A tyrosine on a helix of the target, a bacterial DUF1801 domain-containing protein, was the landmark of this site, with framework, CDR1 and CDR3 side chains of the starting nanobody gathered around it. Much of the remaining site consisted of loops rich in acidic and aromatic residues. All structures and mutation effects here came from calculation, not from experiment.

Target sequence: MQWEAITLEALYDKILAAEEQMQGELWRFWQLIQIFPEKWQQTPYGKHGGGFWVVAVVGKNIIWYNDIEEGFNLSSYEQYGSFRDYWCNQDELAEPVQALLTEIKMGGGGFGQAGPPQNMYA

Starting nanobody: EVQLVESGGGVVQPGGSLRLSCAASGFTISSYSMYWYRQAAGIERELIATIARKGNTFYVDSVKGRFTISRDNSENTMYLQMNSLRAEDTGLYYCARSDDDRPNEHYWGQGTLVTVSS

Computed backbone of the complex, before any changes:
Amino acid sequence: MQWEAITLEALYDKILAAEEQMQGELWRFWQLIQIFPEKWQQTPYGKHGGGFWVVAVVGKNIIWYNDIEEGFNLSSYEQYGSFRDYWCNQDELAEPVQALLTEIKMGGGGFGQAGPPQNMYA
Amino acid sequence: EVQLVESGGGVVQPGGSLRLSCAASGFTISSYSMYWYRQAAGIERELIATIARKGNTFYVDSVKGRFTISRDNSENTMYLQMNSLRAEDTGLYYCARSDDDRPNEHYWGQGTLVTVSS
């Protein structure tokens, strides 16, 4: 039994199924962040299938499908088209979409951010 | 506590075979992706084989067709069957398990040495 990378058609089946589980703000957020899927490079695990499919990009964050582990994951990237952080989550798409939405709503710091550190030492 | 213990390394002639074992404790091996890495002197560890949670296997080109990763869930042990060994296969061989809490991080064994020489 030989593994093959997920086809774009099979990926869209998973996306469409997950969209049926999204409602309200989550669904609208997903509509704003999604991209036409692109394969990005990841080393070393992405080499097995010529990269991993990325389905959303927001700032320095991506949502991508790990077709080795069969799940959607959230990572950061430094240069468009590649990323380093490999995760093995087996989540449905709605989970990382919700996680990213939650992070953005809490982003930019919050109450209790300290100013520059005072020098407490001699 | 997650522990991985490699064994089966040794000295072998070119063209020979070895089977490495990775005995796992503190977790069930079928619940995680498991890996074999190797490290030759002076270079970084390189991934050589993967067995995913669902049992699919993956190999880098340099070992494909010569090495076979497998696991025995009843023994909680992963194996690497290495055939047609070459001098460039010499190195420390590590088994590894994915870390749920950090990307790119693994739980590692201590390694087992494979030396391929005449």

Numbering is sequential along each chain and follows no antibody scheme. The tyrosine was target Y45, which lay against binder Y35 and L47 and hydrogen-bonded to binder Y37 and H106. Each candidate was made from, and compared with, the best sequence so far, called the working design.

Y35L replaced the CDR1 ring that rested on target Y45. The mutation was predicted to be harmful, and the nanobody could no longer be placed reliably on the target. Leucine is hydrophobic too, but it probably lacked the reach and flat face that suited an aromatic partner.

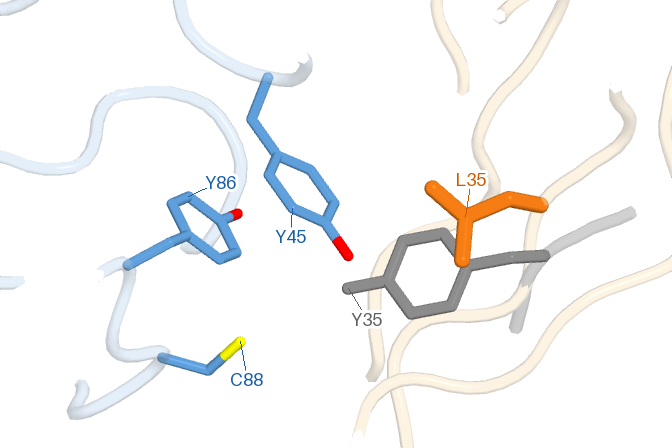
Binder Y35L, with the old side chain in gray, the new one in orange, and target Y45, Y86 and C88 in blue. Only one of the repeated predictions is pictured each time, with dashes for its possible hydrogen bonds; a bond that most other predictions lack is treated as absent in the text.

In CDR3, D101I put a branched hydrocarbon in place of an aspartate that only grazed target W87. The calculation disfavored it and gave no dependable binding geometry. So faint an original contact did not explain the loss.

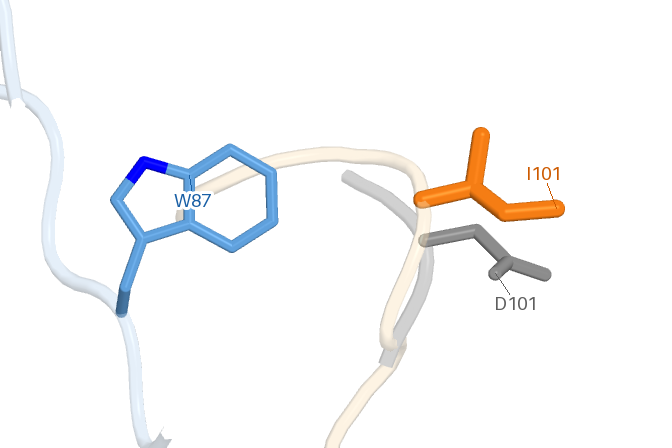
Binder D101I beside target W87.

K54D reversed the charge of a CDR2 lysine that lay along target E70 and formed a salt bridge with it. This candidate was expected to be a weaker binder. Its placement was uncertain, plausibly because an attractive pair had become two carboxylates that repel each other.

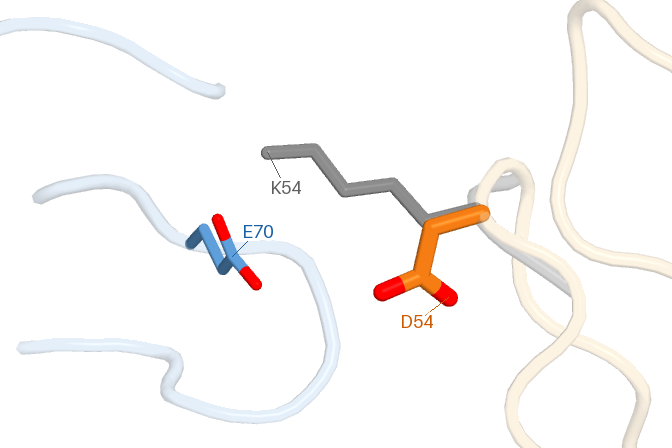
Binder K54D with target E70, overlaid on the working design's pose.

A52I enlarged a CDR2 alanine that was just within reach of target I68 and E69. The prediction was unfavorable, with no convincing complex. Isoleucine branches right next to the backbone, and it may have needed more room than this part of the target loop allowed.

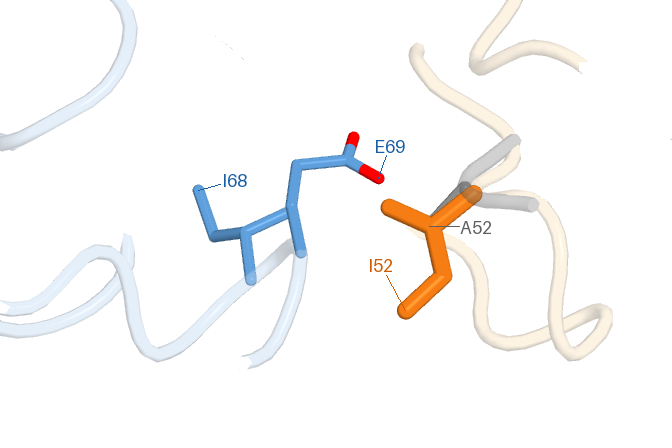
Binder A52I with target I68 and E69, overlaid on the working design's pose.

D100I removed the charge from another CDR3 aspartate at the fringe of target W87. It was predicted to be harmful and left the binding mode unresolved. The contacts offered no clear cause, although an effect on the loop's own shape was possible.

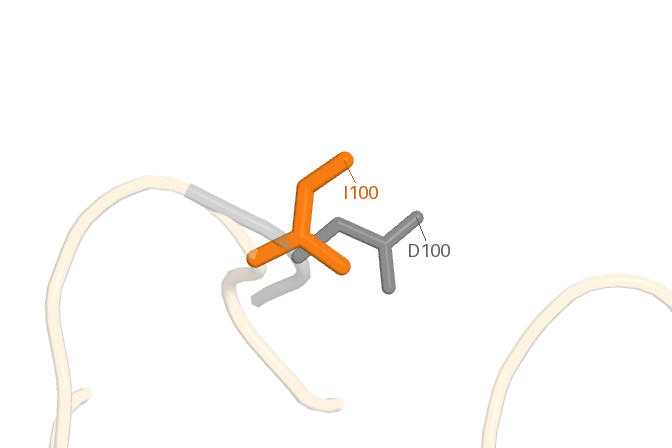
Binder D100I, with no target residue close enough to be drawn.

R53M changed a CDR2 arginine that formed a salt bridge with target E69, hydrogen-bonded to the backbone of target C88, and both touched and hydrogen-bonded to target Q90. Weaker binding was expected, and no trustworthy arrangement emerged. Methionine is long and flexible like arginine, so the missing charge and hydrogen-bond donors were the likely problem.

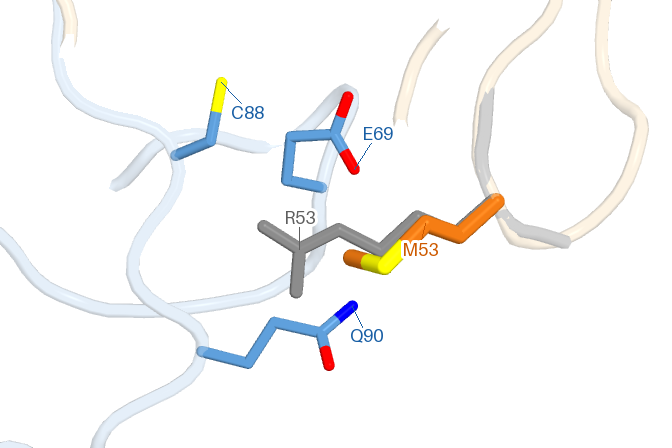
Binder R53M with target E69, C88 and Q90, overlaid on the working design's pose.

F58K introduced a charge where a CDR2 phenylalanine sat against target W3, H48 and I68. The calculation went against this candidate and could not settle its position. That largely nonpolar patch probably offered little to compensate a lysine amino group for losing its surrounding water.

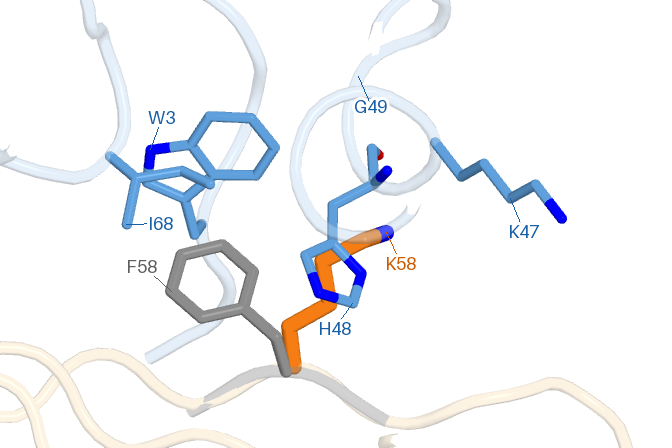
Binder F58K with target W3, K47, H48, G49 and I68, overlaid on the working design's pose.

R102E turned a CDR3 arginine, in marginal contact with target W87, into an acid. The mutation was disfavored, and the modelled complex was unreliable. Extra negative charge may have been unwelcome near an acidic site, but no specific contact accounted for the result.

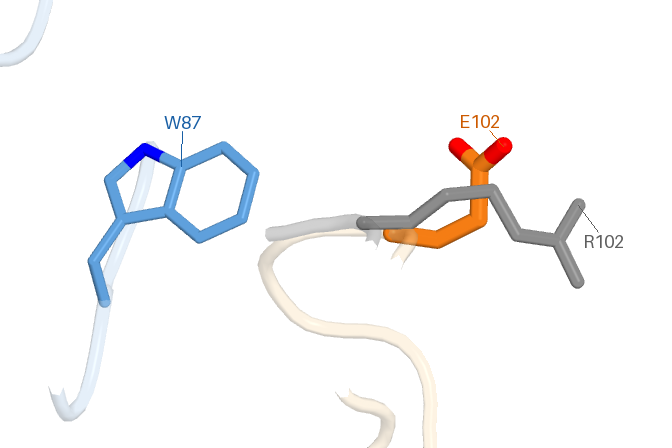
Binder R102E beside target W87.

R53H put an imidazole in place of the arginine that engaged target E69, C88 and Q90. It was predicted to be harmful, with no well-defined docking. Histidine can form hydrogen bonds, but it is shorter and mostly neutral. Taken with the methionine result, this suggested that the position needed reach together with charge or hydrogen-bond donors.

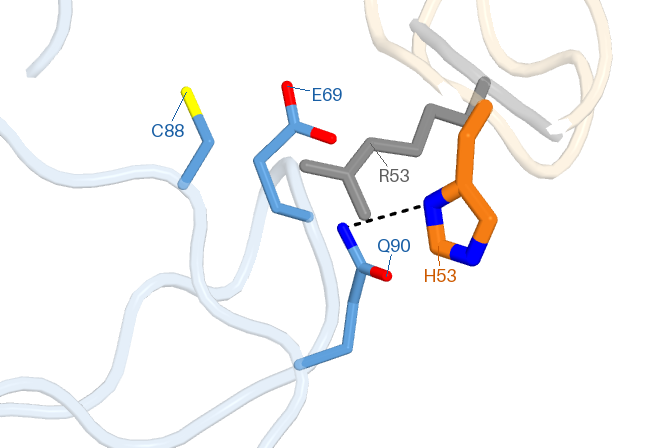
Binder R53H with target E69, C88 and Q90.

S33D altered the CDR1 serine that hydrogen-bonded to target E69. The candidate was expected to bind more weakly, so the starting nanobody remained the working design. No credible bound structure came out, probably because aspartate could not donate the serine's hydrogen bond and brought a like charge up to the glutamate.

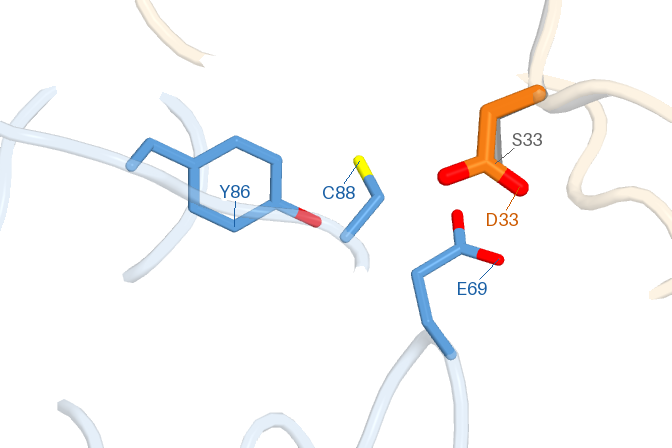
Binder S33D with target E69, Y86 and C88, overlaid on the working design's pose.

F58V traded the ring lying on target W3, H48 and I68 for a small aliphatic side chain. The calculation strongly favored it, and it became the working design. Valine kept the same partners, while binder A52 now nestled against target I68 and E69, and binder K54 reached target Q90. The smaller residue seemingly let CDR2 sit closer. Given the lysine result, this patch appeared to prefer something both nonpolar and compact.

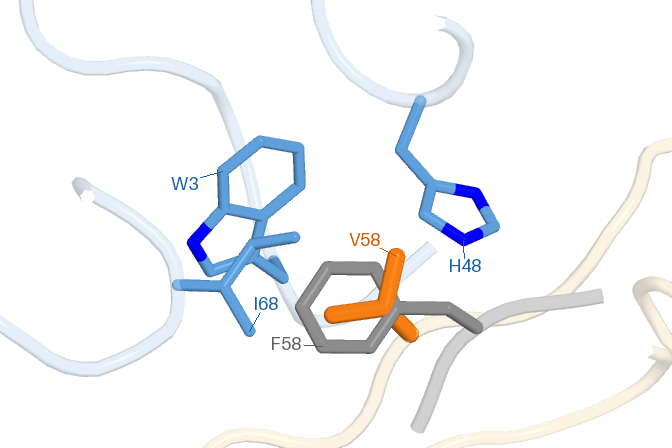
Binder F58V with target W3, H48 and I68.

N104V, made with V58 in place, removed a CDR3 amide that hydrogen-bonded to target D85 and to the backbone of target R84 and Y86. It was predicted to be harmful. Valine found no consistent partner, and the nanobody shifted on the target. A side chain with no donor or acceptor presumably could not hold CDR3 against that loop.

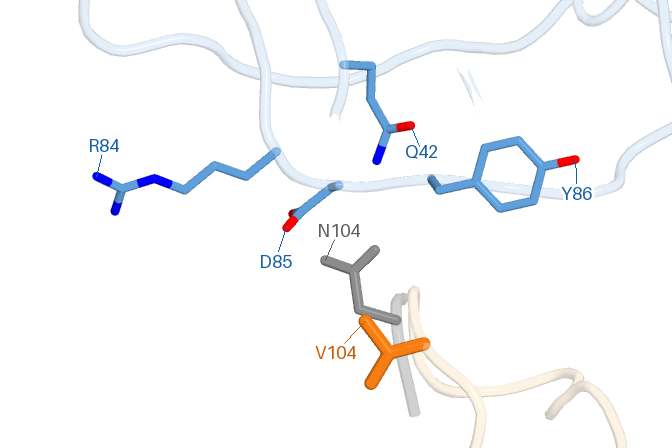
Binder N104V with target Q42, R84, D85 and Y86.

D101S gave a small, neutral, polar side chain to the position that skimmed target W87. The mutation was predicted to be harmless but brought no gain, and it was not carried forward. Serine touched the tryptophan just as lightly. The charge thus looked dispensable, and isoleucine's earlier penalty may have reflected bulk or hydrophobicity, though that candidate also lacked V58.

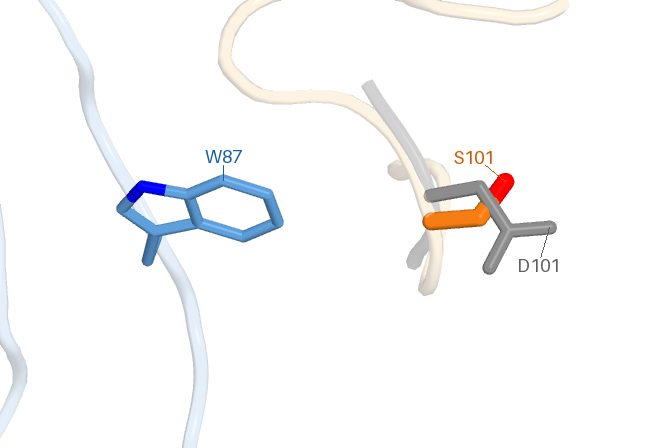
Binder D101S beside target W87.

K54H replaced the lysine that now lay against target E70 and Q90 while keeping its salt bridge to E70. This candidate was expected to be a much weaker binder, and its orientation on the target was doubtful. Histidine, like aspartate before it, could not supply a dependable positive charge on a long arm, which was probably what the glutamate required.

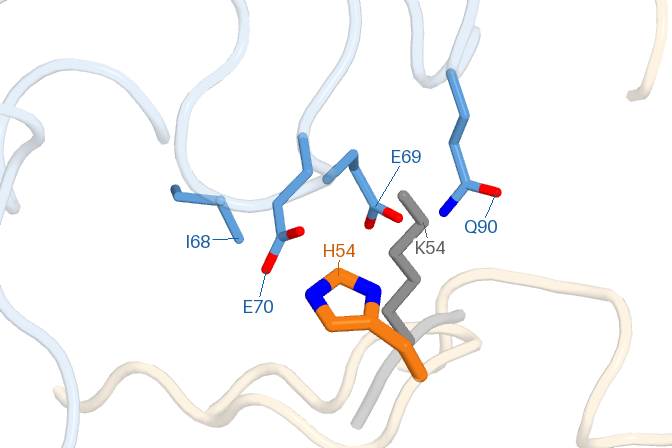
Binder K54H with target I68, E69, E70 and Q90, overlaid on the working design's pose.

P103W substituted a large indole for the CDR3 proline that fitted against target D85 and W87. The calculation disfavored it heavily. For all its surface area, the new tryptophan made no lasting contact with the target. Proline likely provided both a close fit and a backbone restraint that helped to shape the loop.

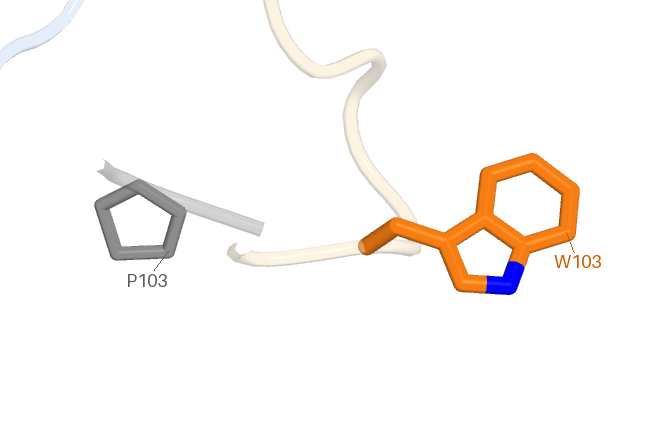
Binder P103W, with the old binder laid onto the new pose and no target residue close enough to be drawn.

S98D added a carboxylate at a CDR3 serine that only brushed target C88. It was predicted to be helpful and joined F58V in the working design. The aspartate's contact with C88 was equally faint, so the interface contacts did not explain the gain. An influence on CDR3 conformation was conceivable.

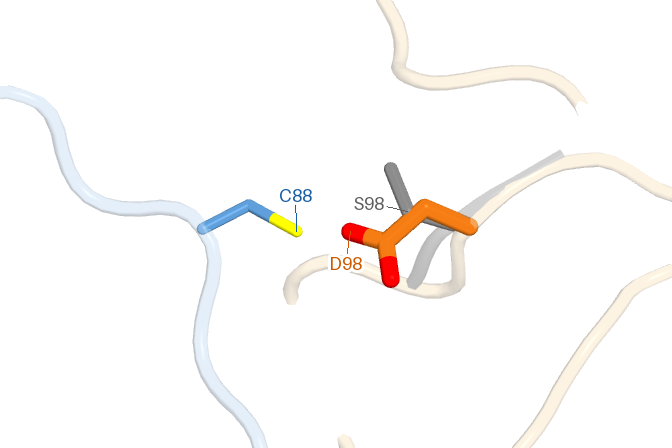
Binder S98D beside target C88.

The best design overall was F58V+S98D, which was expected to be a much stronger binder than the starting nanobody and had a confidently modelled interface.

Final sequence: EVQLVESGGGVVQPGGSLRLSCAASGFTISSYSMYWYRQAAGIERELIATIARKGNTVYVDSVKGRFTISRDNSENTMYLQMNSLRAEDTGLYYCARDDDDRPNEHYWGQGTLVTVSS

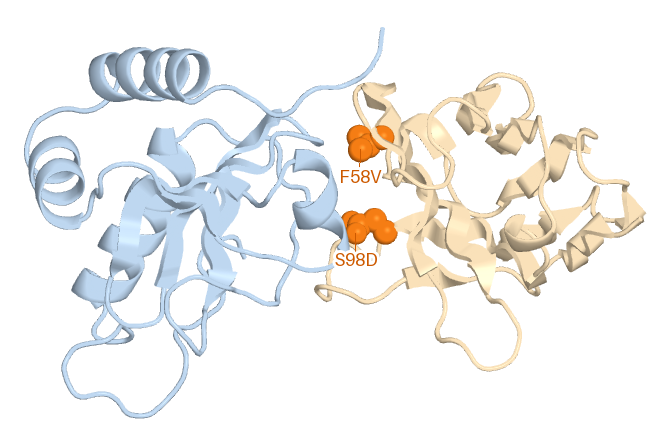
The whole final complex, with the target in pale blue, the binder in pale orange, and the F58V and S98D side chains as orange spheres.

In that model, binder N56 still touched target W3 and also hydrogen-bonded to target E70 and the backbone of target I68, while the backbone of binder Y59 hydrogen-bonded to target H48. Binder R53 kept its bond to the target C88 backbone and still leaned on target Q90, but its link to target E69 was now a backbone hydrogen bond instead of a salt bridge.

For this target, the predictions favored a binder that met the acidic E69 and E70 region with long, basic side chains at 53 and 54, a small hydrogen-bond donor at 33, and little bulk at 52. Against target W3, H48 and I68, they preferred a compact hydrophobe at binder position 58, with valine well ahead of phenylalanine. Target Y45 was better served by tyrosine than leucine at binder position 35, supported by binder Y37, L47 and H106, which were never varied. Along the target loop from R84 to C88, the calculation favored the binder's proline at 103, a hydrogen-bonding amide at 104 and, for unclear reasons, aspartate at 98.

The binder mutations to avoid, by the same predictions, were acids at 33, 54 or 102, loss of the basic residues at 53 and 54, lysine at 58, and hydrophobic replacements such as those tried at 100, 101, 103 and 104 in CDR3.